Substitutions in a minibinder against a PaaI family thioesterase

The target is a PaaI family thioesterase sequence from an Acidimicrobiales bacterium: MISAWPERAGHFEPDRFDVFDPGRCRMRQRVTAGDLRPGGTVSGPTLMQLADSASYALILGHLGDAALAVTTSLSIDFLRRPFGPELVADCELVKLGRSLIVCRVVIASAEEGAAPDPERPEAIANVTYSQSLV

The starting design is a helical minibinder of 78 residues: QRVERWLRFAKNVFNAAVRMLNPPEKAEKRQQFDSLIEEARRAAEKSERDGNDDELREAQKEIARFLFRVFKQALALQ

Predicted structure:
């Protein structure tokens, strides 16, 4: 639980959110060389980390203390090859239960600062968090 | 109403972000946050009068930038 916080810190740059509202956020990430596979597409692990980061940021606004919530499931479908130069994650809160929180994340590439094409998603993820006991 | 729901959302992020700061830093950030909250409330009142929410949206963006700056700072101390 504590180790998950430091790993997520690097993804919470101040200007990464186009939208940050109750129930919904849009998180943007620049693609760097370390994110790429041979052939120039963004790696699966990068997409998974972005989905988890966007979901985590959103639940902070609904739970307040993210140290009490842990990711228990992440499923992702890779639909199209992502080339960047930016990745845009549209995250929505699907379920805010007493113990289970579910977010759905749609990821697509876009030009710098531009909106992604809503008809051409590159990945779709469902991220489930479980709240710890206090 | 809508702005108060948003401000509560922002306060939740703030509370998560400052947990790891020492008391003087936490107090400093709290003071800055309260000031930003008051700016957003004033912008919301103006938006209701004018029917234009550009200033409110900008105030909300400034709050979000502040929150994630604090969050990044707090996690760098780990």
């Amino acid at each position: 639980m504590i180790s998950a916080w430091p790993e997520r810190a690097g993804h919470f740059e101040p200007d990464r959110f186009d939208v940050f509202d109750p129930g919904r956020c849009r998180m943007r990430q620049r693609v760097t060389a370390g994110d790429l596979r041979p052939g120039g597409t963004v790696s699966g692990p990068t997409l998974m980390q972005l989905a988890d980061s966007a979901s985590y940021a959103l639940i902070l606004g609904h739970l307040g203390d993210a140290a009490l919530a842990v990711t228990t499931s992440l499923s992702i479908d890779f639909l199209r090859r992502p080339f960047g130069p930016e990745l845009v994650a549209d995250c929505e809160l699907v379920k805010l239960g007493r113990s289970l929180i579910v977010c759905r994340v749609v990821i697509a590439s876009a030009e710098e600062g531009a909106a992604p094409d809503p008809e051409r998603p590159e990945a779709i993820a469902n991220v489930t968090y479980s709240q710890s006991l206090v | 109403q809508r702005v108060e729901r948003w401000l509560r959302f922002a306060k939740n992020v703030f509370n998560a972000a400052v947990r790891m700061l020492n008391p003087p830093e936490k107090a400093e950030k709290r003071q800055q946050f309260d000031s930003l909250i008051e700016e957003a409330r004033r912008a919301a009142e103006k938006s209701e009068r004018d029917g234009n929410d550009d200033e409110l949206r900008e105030a909300q963006k400034e709050i979000a930038r502040f929150l994630f700056r604090v969050f990044k700072q707090a996690l760098a101390l780990q």

The site on the target combines a helix running through Ser53 to His62, strand residues including Phe17, Phe20 and Asp21, and loops bearing Trp5, Phe12, Pro22 and Asp65. The starting binder meets it with helices 1 and 3. All structures and effects described here come from computer prediction, and none has been confirmed by experiment. Each round is compared with the parent sequence, meaning the best design up to that point.

Bearing the Gln78Ala substitution, the binder is predicted to bind with about the same strength. Its terminal glutamine only grazes target Pro6, and alanine makes no lasting contact, so little seems to be at stake here. The parent sequence is retained.

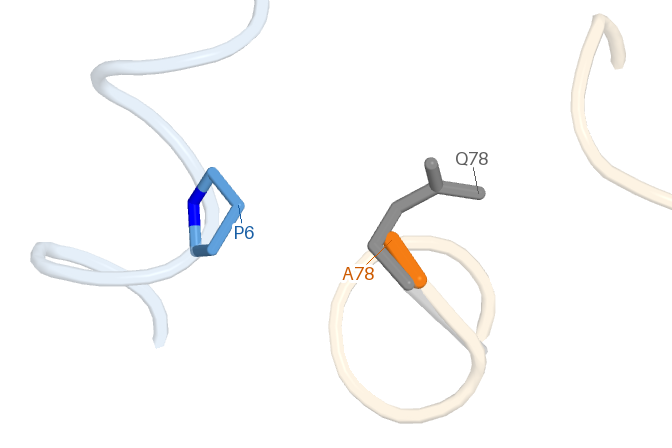
Gln78Ala near target Pro6, with the old side chain in gray, the new one in orange and target residues in blue. Dashes in these pictures mark polar contacts in a single prediction; some don't hold up in repeat predictions, and the text doesn't count them.

With Phe71Lys in place on helix 3, predicted binding falls. The phenylalanine rests against target Trp5 and Leu60, whereas lysine lies against target Phe12, and binder Leu75 picks up target Arg8 and Phe12. A flexible, charged chain is probably a poor replacement for a ring between hydrophobic neighbors. The substitution is dropped.

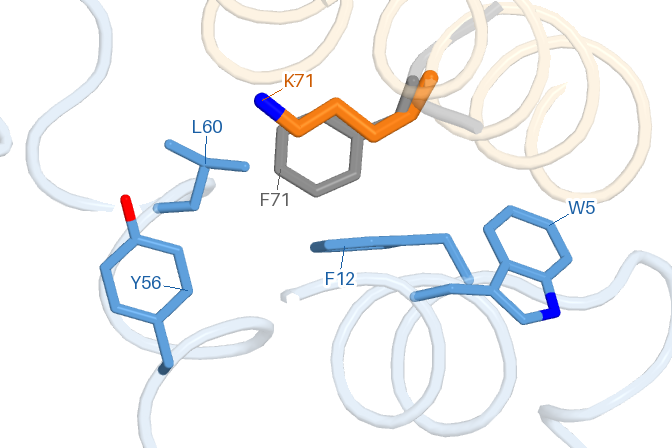
Phe71Lys with target Trp5, Phe12, Tyr56 and Leu60.

Phe9Asn, on helix 1, amounts to a large downgrade in predicted binding and is discarded. Binder Phe9 sits among target Phe20, Asp21, Pro22, Leu58, Gly61 and His62. With asparagine there, no reliable complex is modelled, which suggests that a small polar amide cannot fill this pocket.

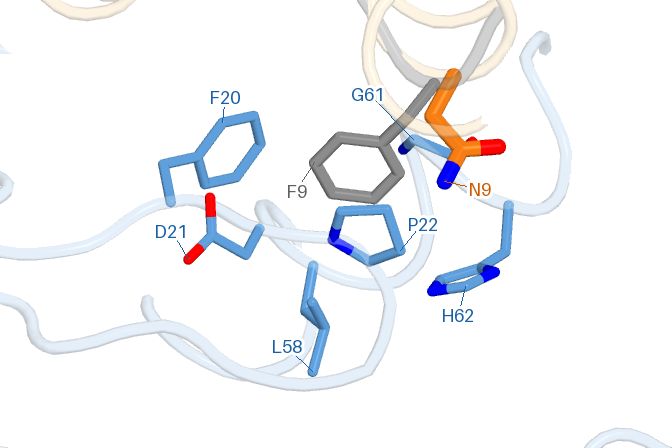
Phe9Asn laid onto the earlier pose, with target Phe20, Asp21, Pro22, Leu58, Gly61 and His62.

The pair Phe9Met and Met20Arg is a heavy loser for predicted binding, and neither is kept. Methionine preserves hydrophobicity at binder position 9 but lacks the flat ring, while arginine puts a charge where binder Met20 touches target Trp5. The complex cannot be placed with confidence, and either change could be responsible.

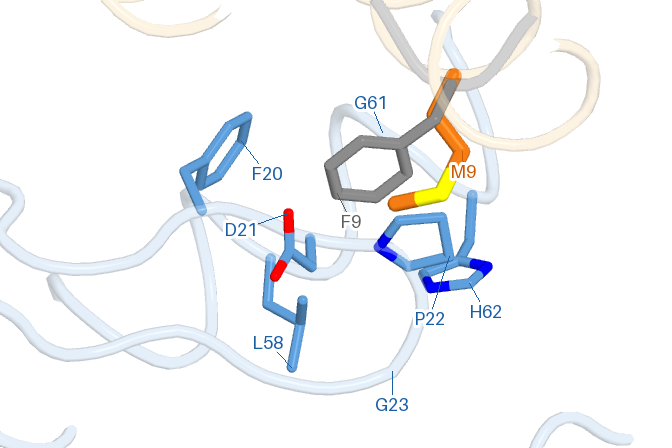
Phe9Met laid onto the earlier pose, with target Phe20 to Gly23, Leu58, Gly61 and His62.

When the binder is modified through Phe71Ala and Leu75Ile, its computed affinity falls sharply. Binder Phe71 had covered target Trp5 and Leu60, and binder Leu75 target Trp5 and Ala9. Neither replacement holds a stable contact. Lost hydrophobic packing is the likely cause, though the two effects cannot be separated, and the pair is set aside.

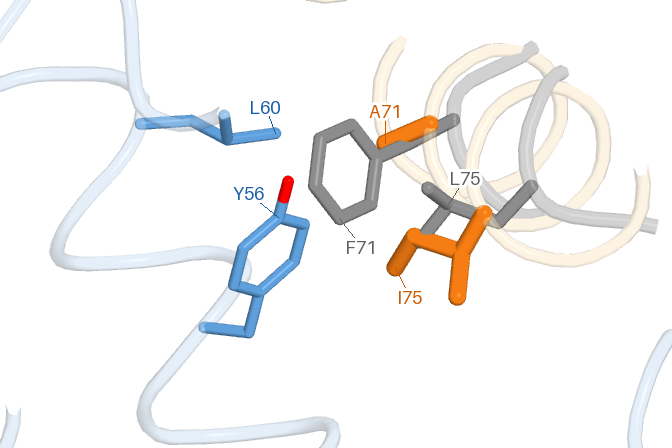
Leu75Ile and Phe71Ala with target Tyr56 and Leu60, the old binder laid onto the new pose.

If Phe9Ala and Lys72His are engineered into the binder, the target is expected to find it a far looser partner. Alanine removes the ring from the pocket by target Phe20, and histidine replaces a lysine that forms a salt bridge with target Glu13. No dependable pose results. An emptied pocket would fit the earlier results at position 9, but it is not isolated here. The parent sequence stands.

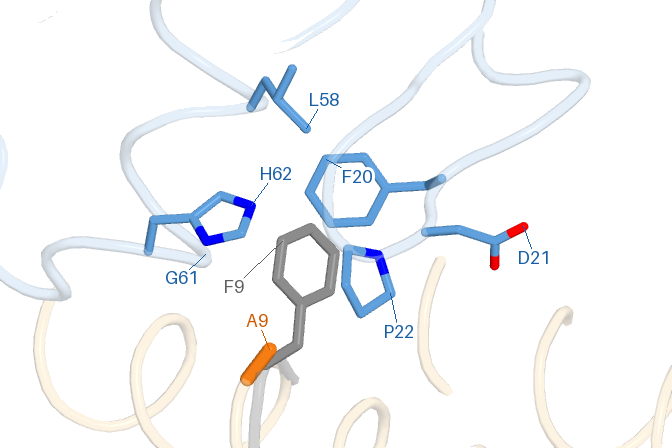
Phe9Ala laid onto the earlier pose, with target Phe20, Asp21, Pro22, Leu58, Gly61 and His62.

Bearing Val13Ile and Arg19Asn, both on helix 1, the binder is predicted to bind much less strongly. Isoleucine keeps the valine's contacts with target Phe20 and Leu60 and also reaches Gly61. Asparagine only brushes target Asp65, with which the arginine formed a salt bridge. The lost charge pair, crowding at binder position 13, or both may explain the drop, and neither substitution is carried forward.

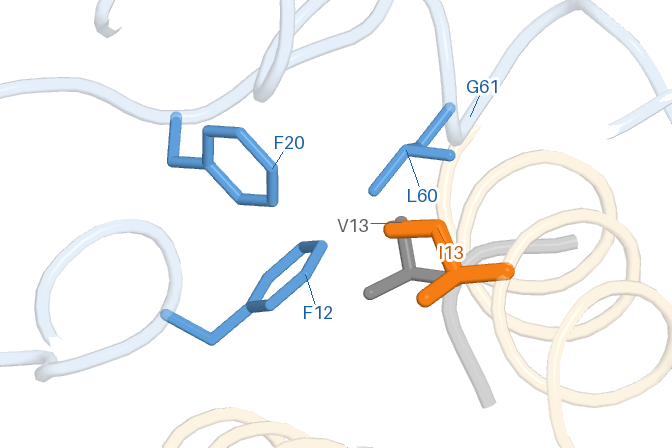
Val13Ile with target Phe12, Phe20, Leu60 and Gly61.

With Phe71Trp in place, modelled binding falls, and phenylalanine stays. Tryptophan retains target Trp5 and Leu60 and adds Phe12, so the contacts alone do not explain the decline. Together with the lysine result, it suggests a preference for the size and shape of phenylalanine.

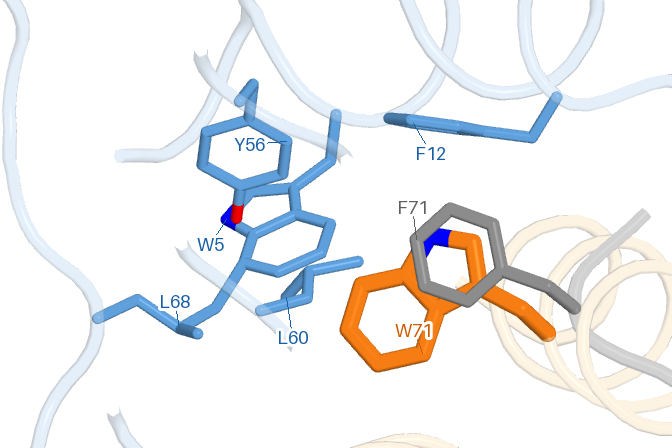
Phe71Trp with target Trp5, Phe12, Tyr56, Leu60 and Leu68.

Val13Ile combined with Ala16Ile is a severe downgrade to predicted binding and is not adopted. In the parent sequence, Val13 lies against target Phe20 and Leu60, and Ala16 comes close enough to target Gly64 for a hydrogen bond between backbones. The variant has no trustworthy pose. Bulkier, branched side chains may hold helix 1 away from the target.

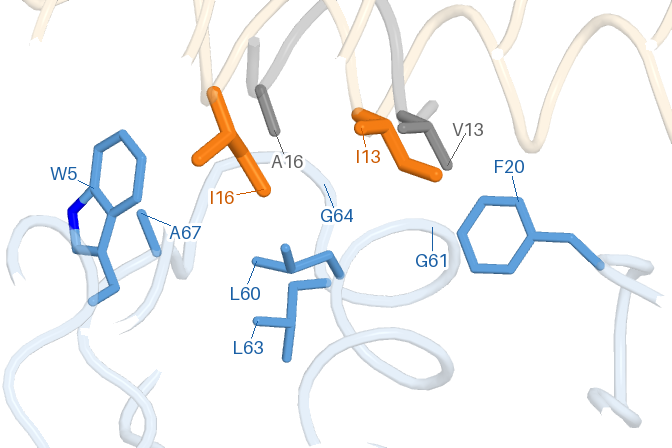
Val13Ile and Ala16Ile with target Trp5, Phe20, Leu60, Gly61, Leu63, Gly64 and Ala67.

Asn12His with Ala16Arg counts as a heavy loser for computed binding, leaving the parent sequence unchanged. Binder Asn12 hydrogen bonds to the backbone of target Gly61 and nestles against Gly61 and Gly64, with binder Ala16 alongside. Glycines let a partner approach closely, so larger residues plausibly do not fit. The variant's placement is too uncertain to say which substitution matters more.

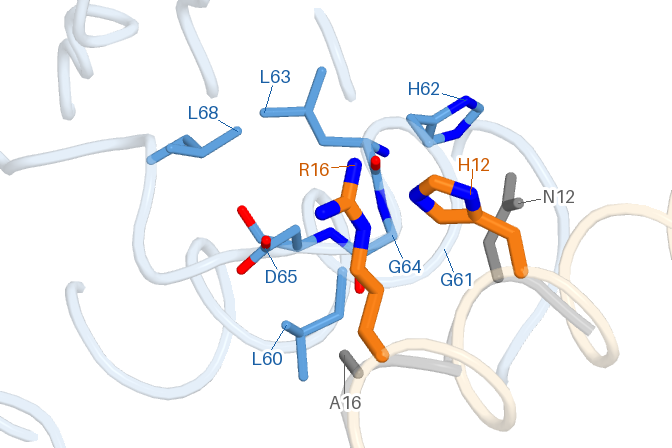
Asn12His and Ala16Arg laid onto the earlier pose, with target Leu60 to Asp65 and Leu68.

Modified through Phe9Trp, the binder shows a steep fall in predicted affinity, and the change is rejected. Tryptophan is aromatic, yet it yields no reliable pose. Since both smaller and larger replacements fare badly, the pocket between target Phe20, Pro22 and Leu58 appears closely matched to phenylalanine.

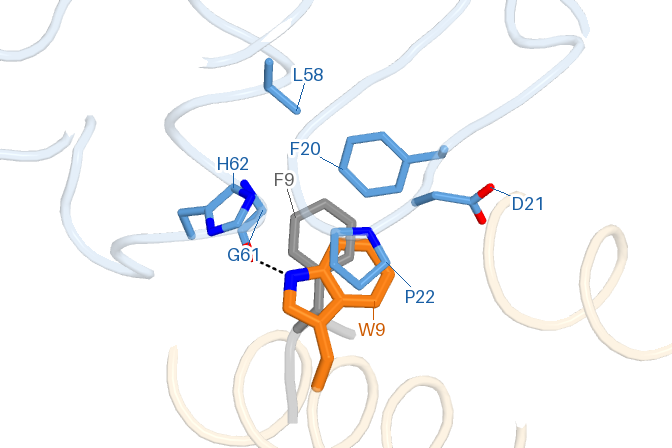
Phe9Trp with target Phe20, Asp21, Pro22, Leu58, Gly61 and His62.

If Gln60Lys is introduced on helix 3, the binder is expected to be a far tighter partner. The glutamine has no persistent target contact, and the lysine only just reaches target Asp21, but the pose shifts. Binder Ala16 now packs against target Leu60 and binder Leu67 against target Phe20, while binder Phe68 leaves target Phe12 and gains Asp15. Attraction between the lysine and Asp21 may favor this arrangement, although so light a contact hardly explains the gain alone. This variant becomes the parent sequence.

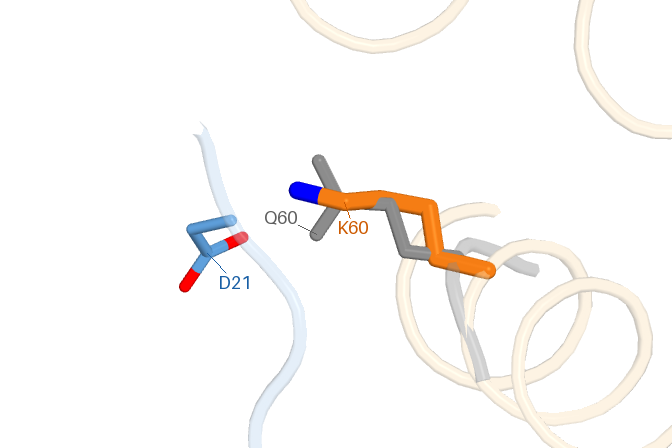
Gln60Lys with target Asp21.

Bearing Trp6Gln and Phe68Gly, the binder is predicted to bind far less strongly. Glutamine keeps a hydrogen bond to target Asp21 but loses the tryptophan's packing there and its bond to the backbone of target Phe20. Glycine, which also tends to destabilize helices, scarcely touches the surface that binder Phe68 covered at target Asp15, Arg16, Phe17 and Met27. Binder Ala64 and Leu67 gain contact with target Phe17, apparently without making up the loss. Both substitutions are dropped.

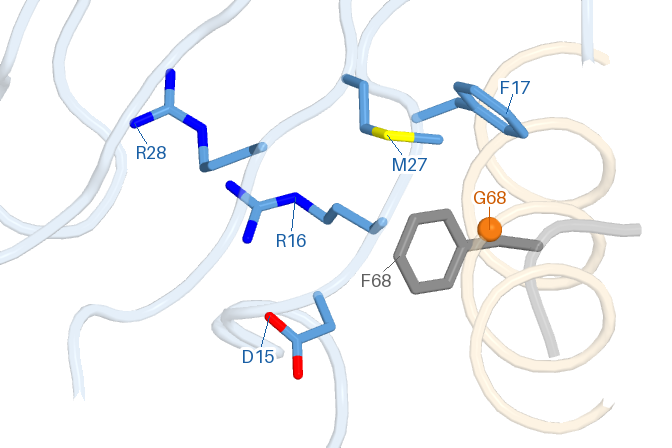
Phe68Gly with target Asp15, Arg16, Phe17, Met27 and Arg28.

With Arg69Asn in place on helix 3, predicted binding falls sharply. In the current pose, the arginine lies along target Glu7 and forms salt bridges with Glu7 and Glu13, whereas asparagine has no lasting contact. The binder shifts, and its Ala16 and Leu67 lose the packing on target Leu60 and Phe20 that came with Gln60Lys. A short polar side chain seems unable to hold this part of the helix against the target, and it is not retained.

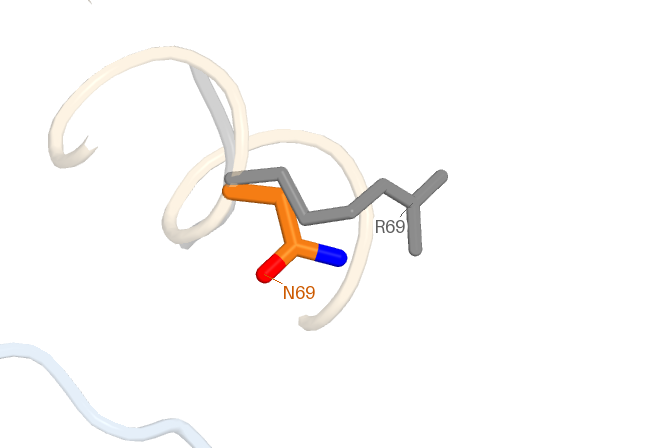
Arg69Asn, with the old binder laid onto the new pose and no target residue near enough to draw.

Phe68Gln on its own is a large downgrade to modelled binding and is discarded. Glutamine hydrogen bonds to the backbone of target Arg16, Phe17 and Arg28 and still touches Met27, while binder Arg19 loses its bond to the backbone of target Asp65. The new bonds may simply replace bonds to water, offering less than a buried aromatic ring does.

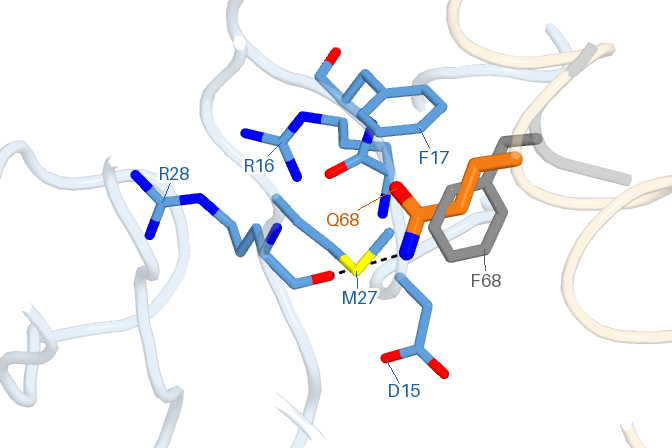
Phe68Gln with target Asp15, Arg16, Phe17, Met27 and Arg28.

Val13Ala together with Arg69Leu is a winner for predicted binding, and the pair enters the parent sequence. Alanine keeps target Phe20 and gives up Leu60, while binder Ala16 gains packing against target Gly64, perhaps because helix 1 can sit closer. Leucine trades the salt bridges for packing on target Trp5, and binder Arg65 ends up near the like-charged target Arg16. Neither substitution can be credited alone. The salt bridges at position 69 are dispensable in this combination, so asparagine's weakness may have been that it offered nothing in their place.

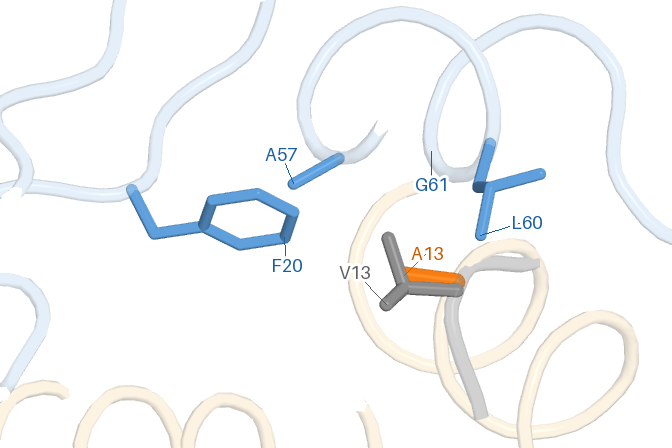
Val13Ala with target Phe20, Ala57, Leu60 and Gly61.

When the binder is modified through Lys72Phe, its computed affinity drops steeply. Neither residue has a consistent target contact in this pose, so the contacts do not account for the result. An exposed hydrophobic ring or a lost surface charge is a possible cause. Lysine is kept.

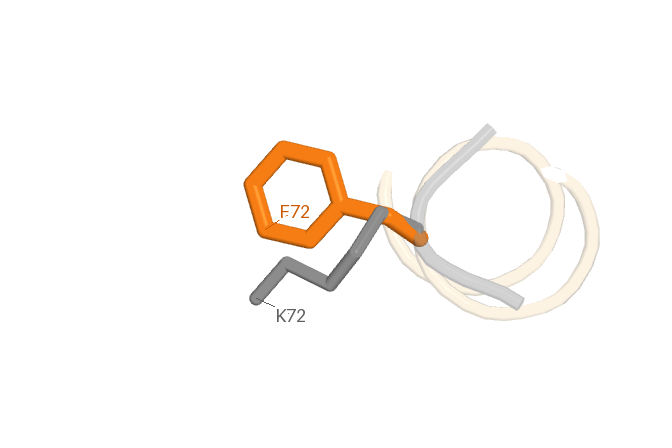
Lys72Phe, with no target residue near enough to draw.

If Ala10Tyr is engineered into helix 1, the target is expected to find the binder a much looser partner. Alanine makes no regular contact, whereas tyrosine packs against target Phe20 and hydrogen bonds to its backbone and to Asp21. The pose shifts, and binder Trp6 loses those same hydrogen bonds along with its packing on Asp21. Tyrosine thus seems to displace a better placed residue, and a new salt bridge from binder Lys60 to target Asp21 does not rescue the variant. The substitution is not kept.

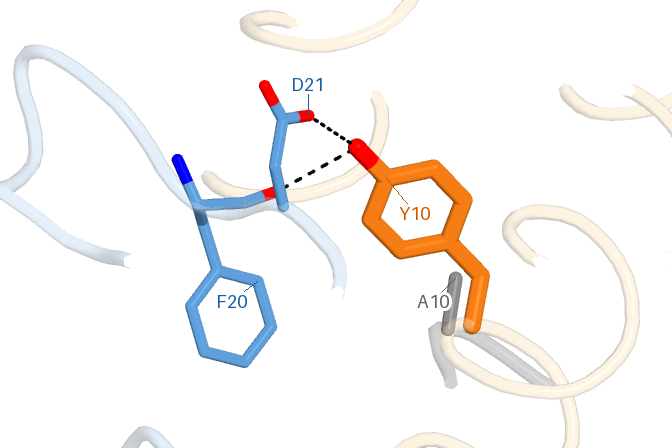
Ala10Tyr with target Phe20 and Asp21, the old binder laid onto the new pose.

The best design overall carries Val13Ala, Gln60Lys and Arg69Leu. It has a confidently modelled interface and is predicted to bind far more strongly than the starting design.

Its sequence is: QRVERWLRFAKNAFNAAVRMLNPPEKAEKRQQFDSLIEEARRAAEKSERDGNDDELREAKKEIARFLFLVFKQALALQ

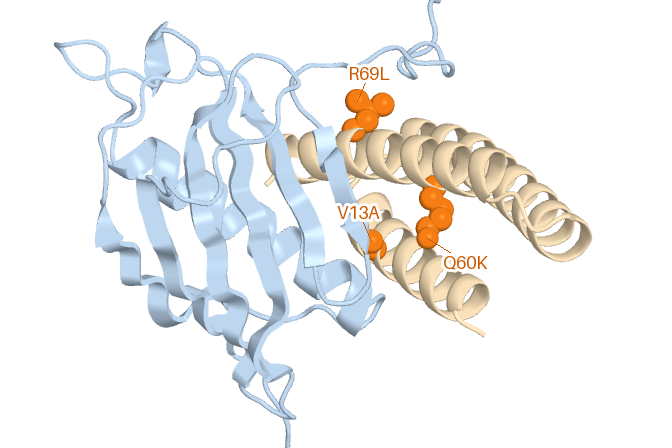
The final complex, with the target in pale blue, the binder in pale orange and the side chains that differ from the start as orange spheres.

On helix 1 of the binder, the predictions favor Phe9 in the pocket by target Phe20, Pro22 and Leu58, with Trp6 bonded to target Phe20 and Asp21 and a small residue at position 10 leaving it room. Where the helix passes target Leu60 to Asp65, they favor compact Asn12, Ala13 and Ala16, followed by Arg19. The evidence for those four positions comes only from paired substitutions.

On helix 3, they favor Lys60 near target Asp21, Phe68 over target Phe17 and Met27, and a side chain at position 69 that reaches the target, as leucine does at Trp5. Phenylalanine is preferred at binder position 71, although it was varied only before the pose shifted, and it finally lies against target Met27, Ser53, Tyr56, Ala57 and Leu60. The predictions disfavor polar or differently sized replacements for the interface phenylalanines, added bulk along the close approach of helix 1, asparagine at binder position 69 and phenylalanine in place of Lys72. Extra contacts alone are a poor guide, since several variants gain them and are still predicted to bind less well.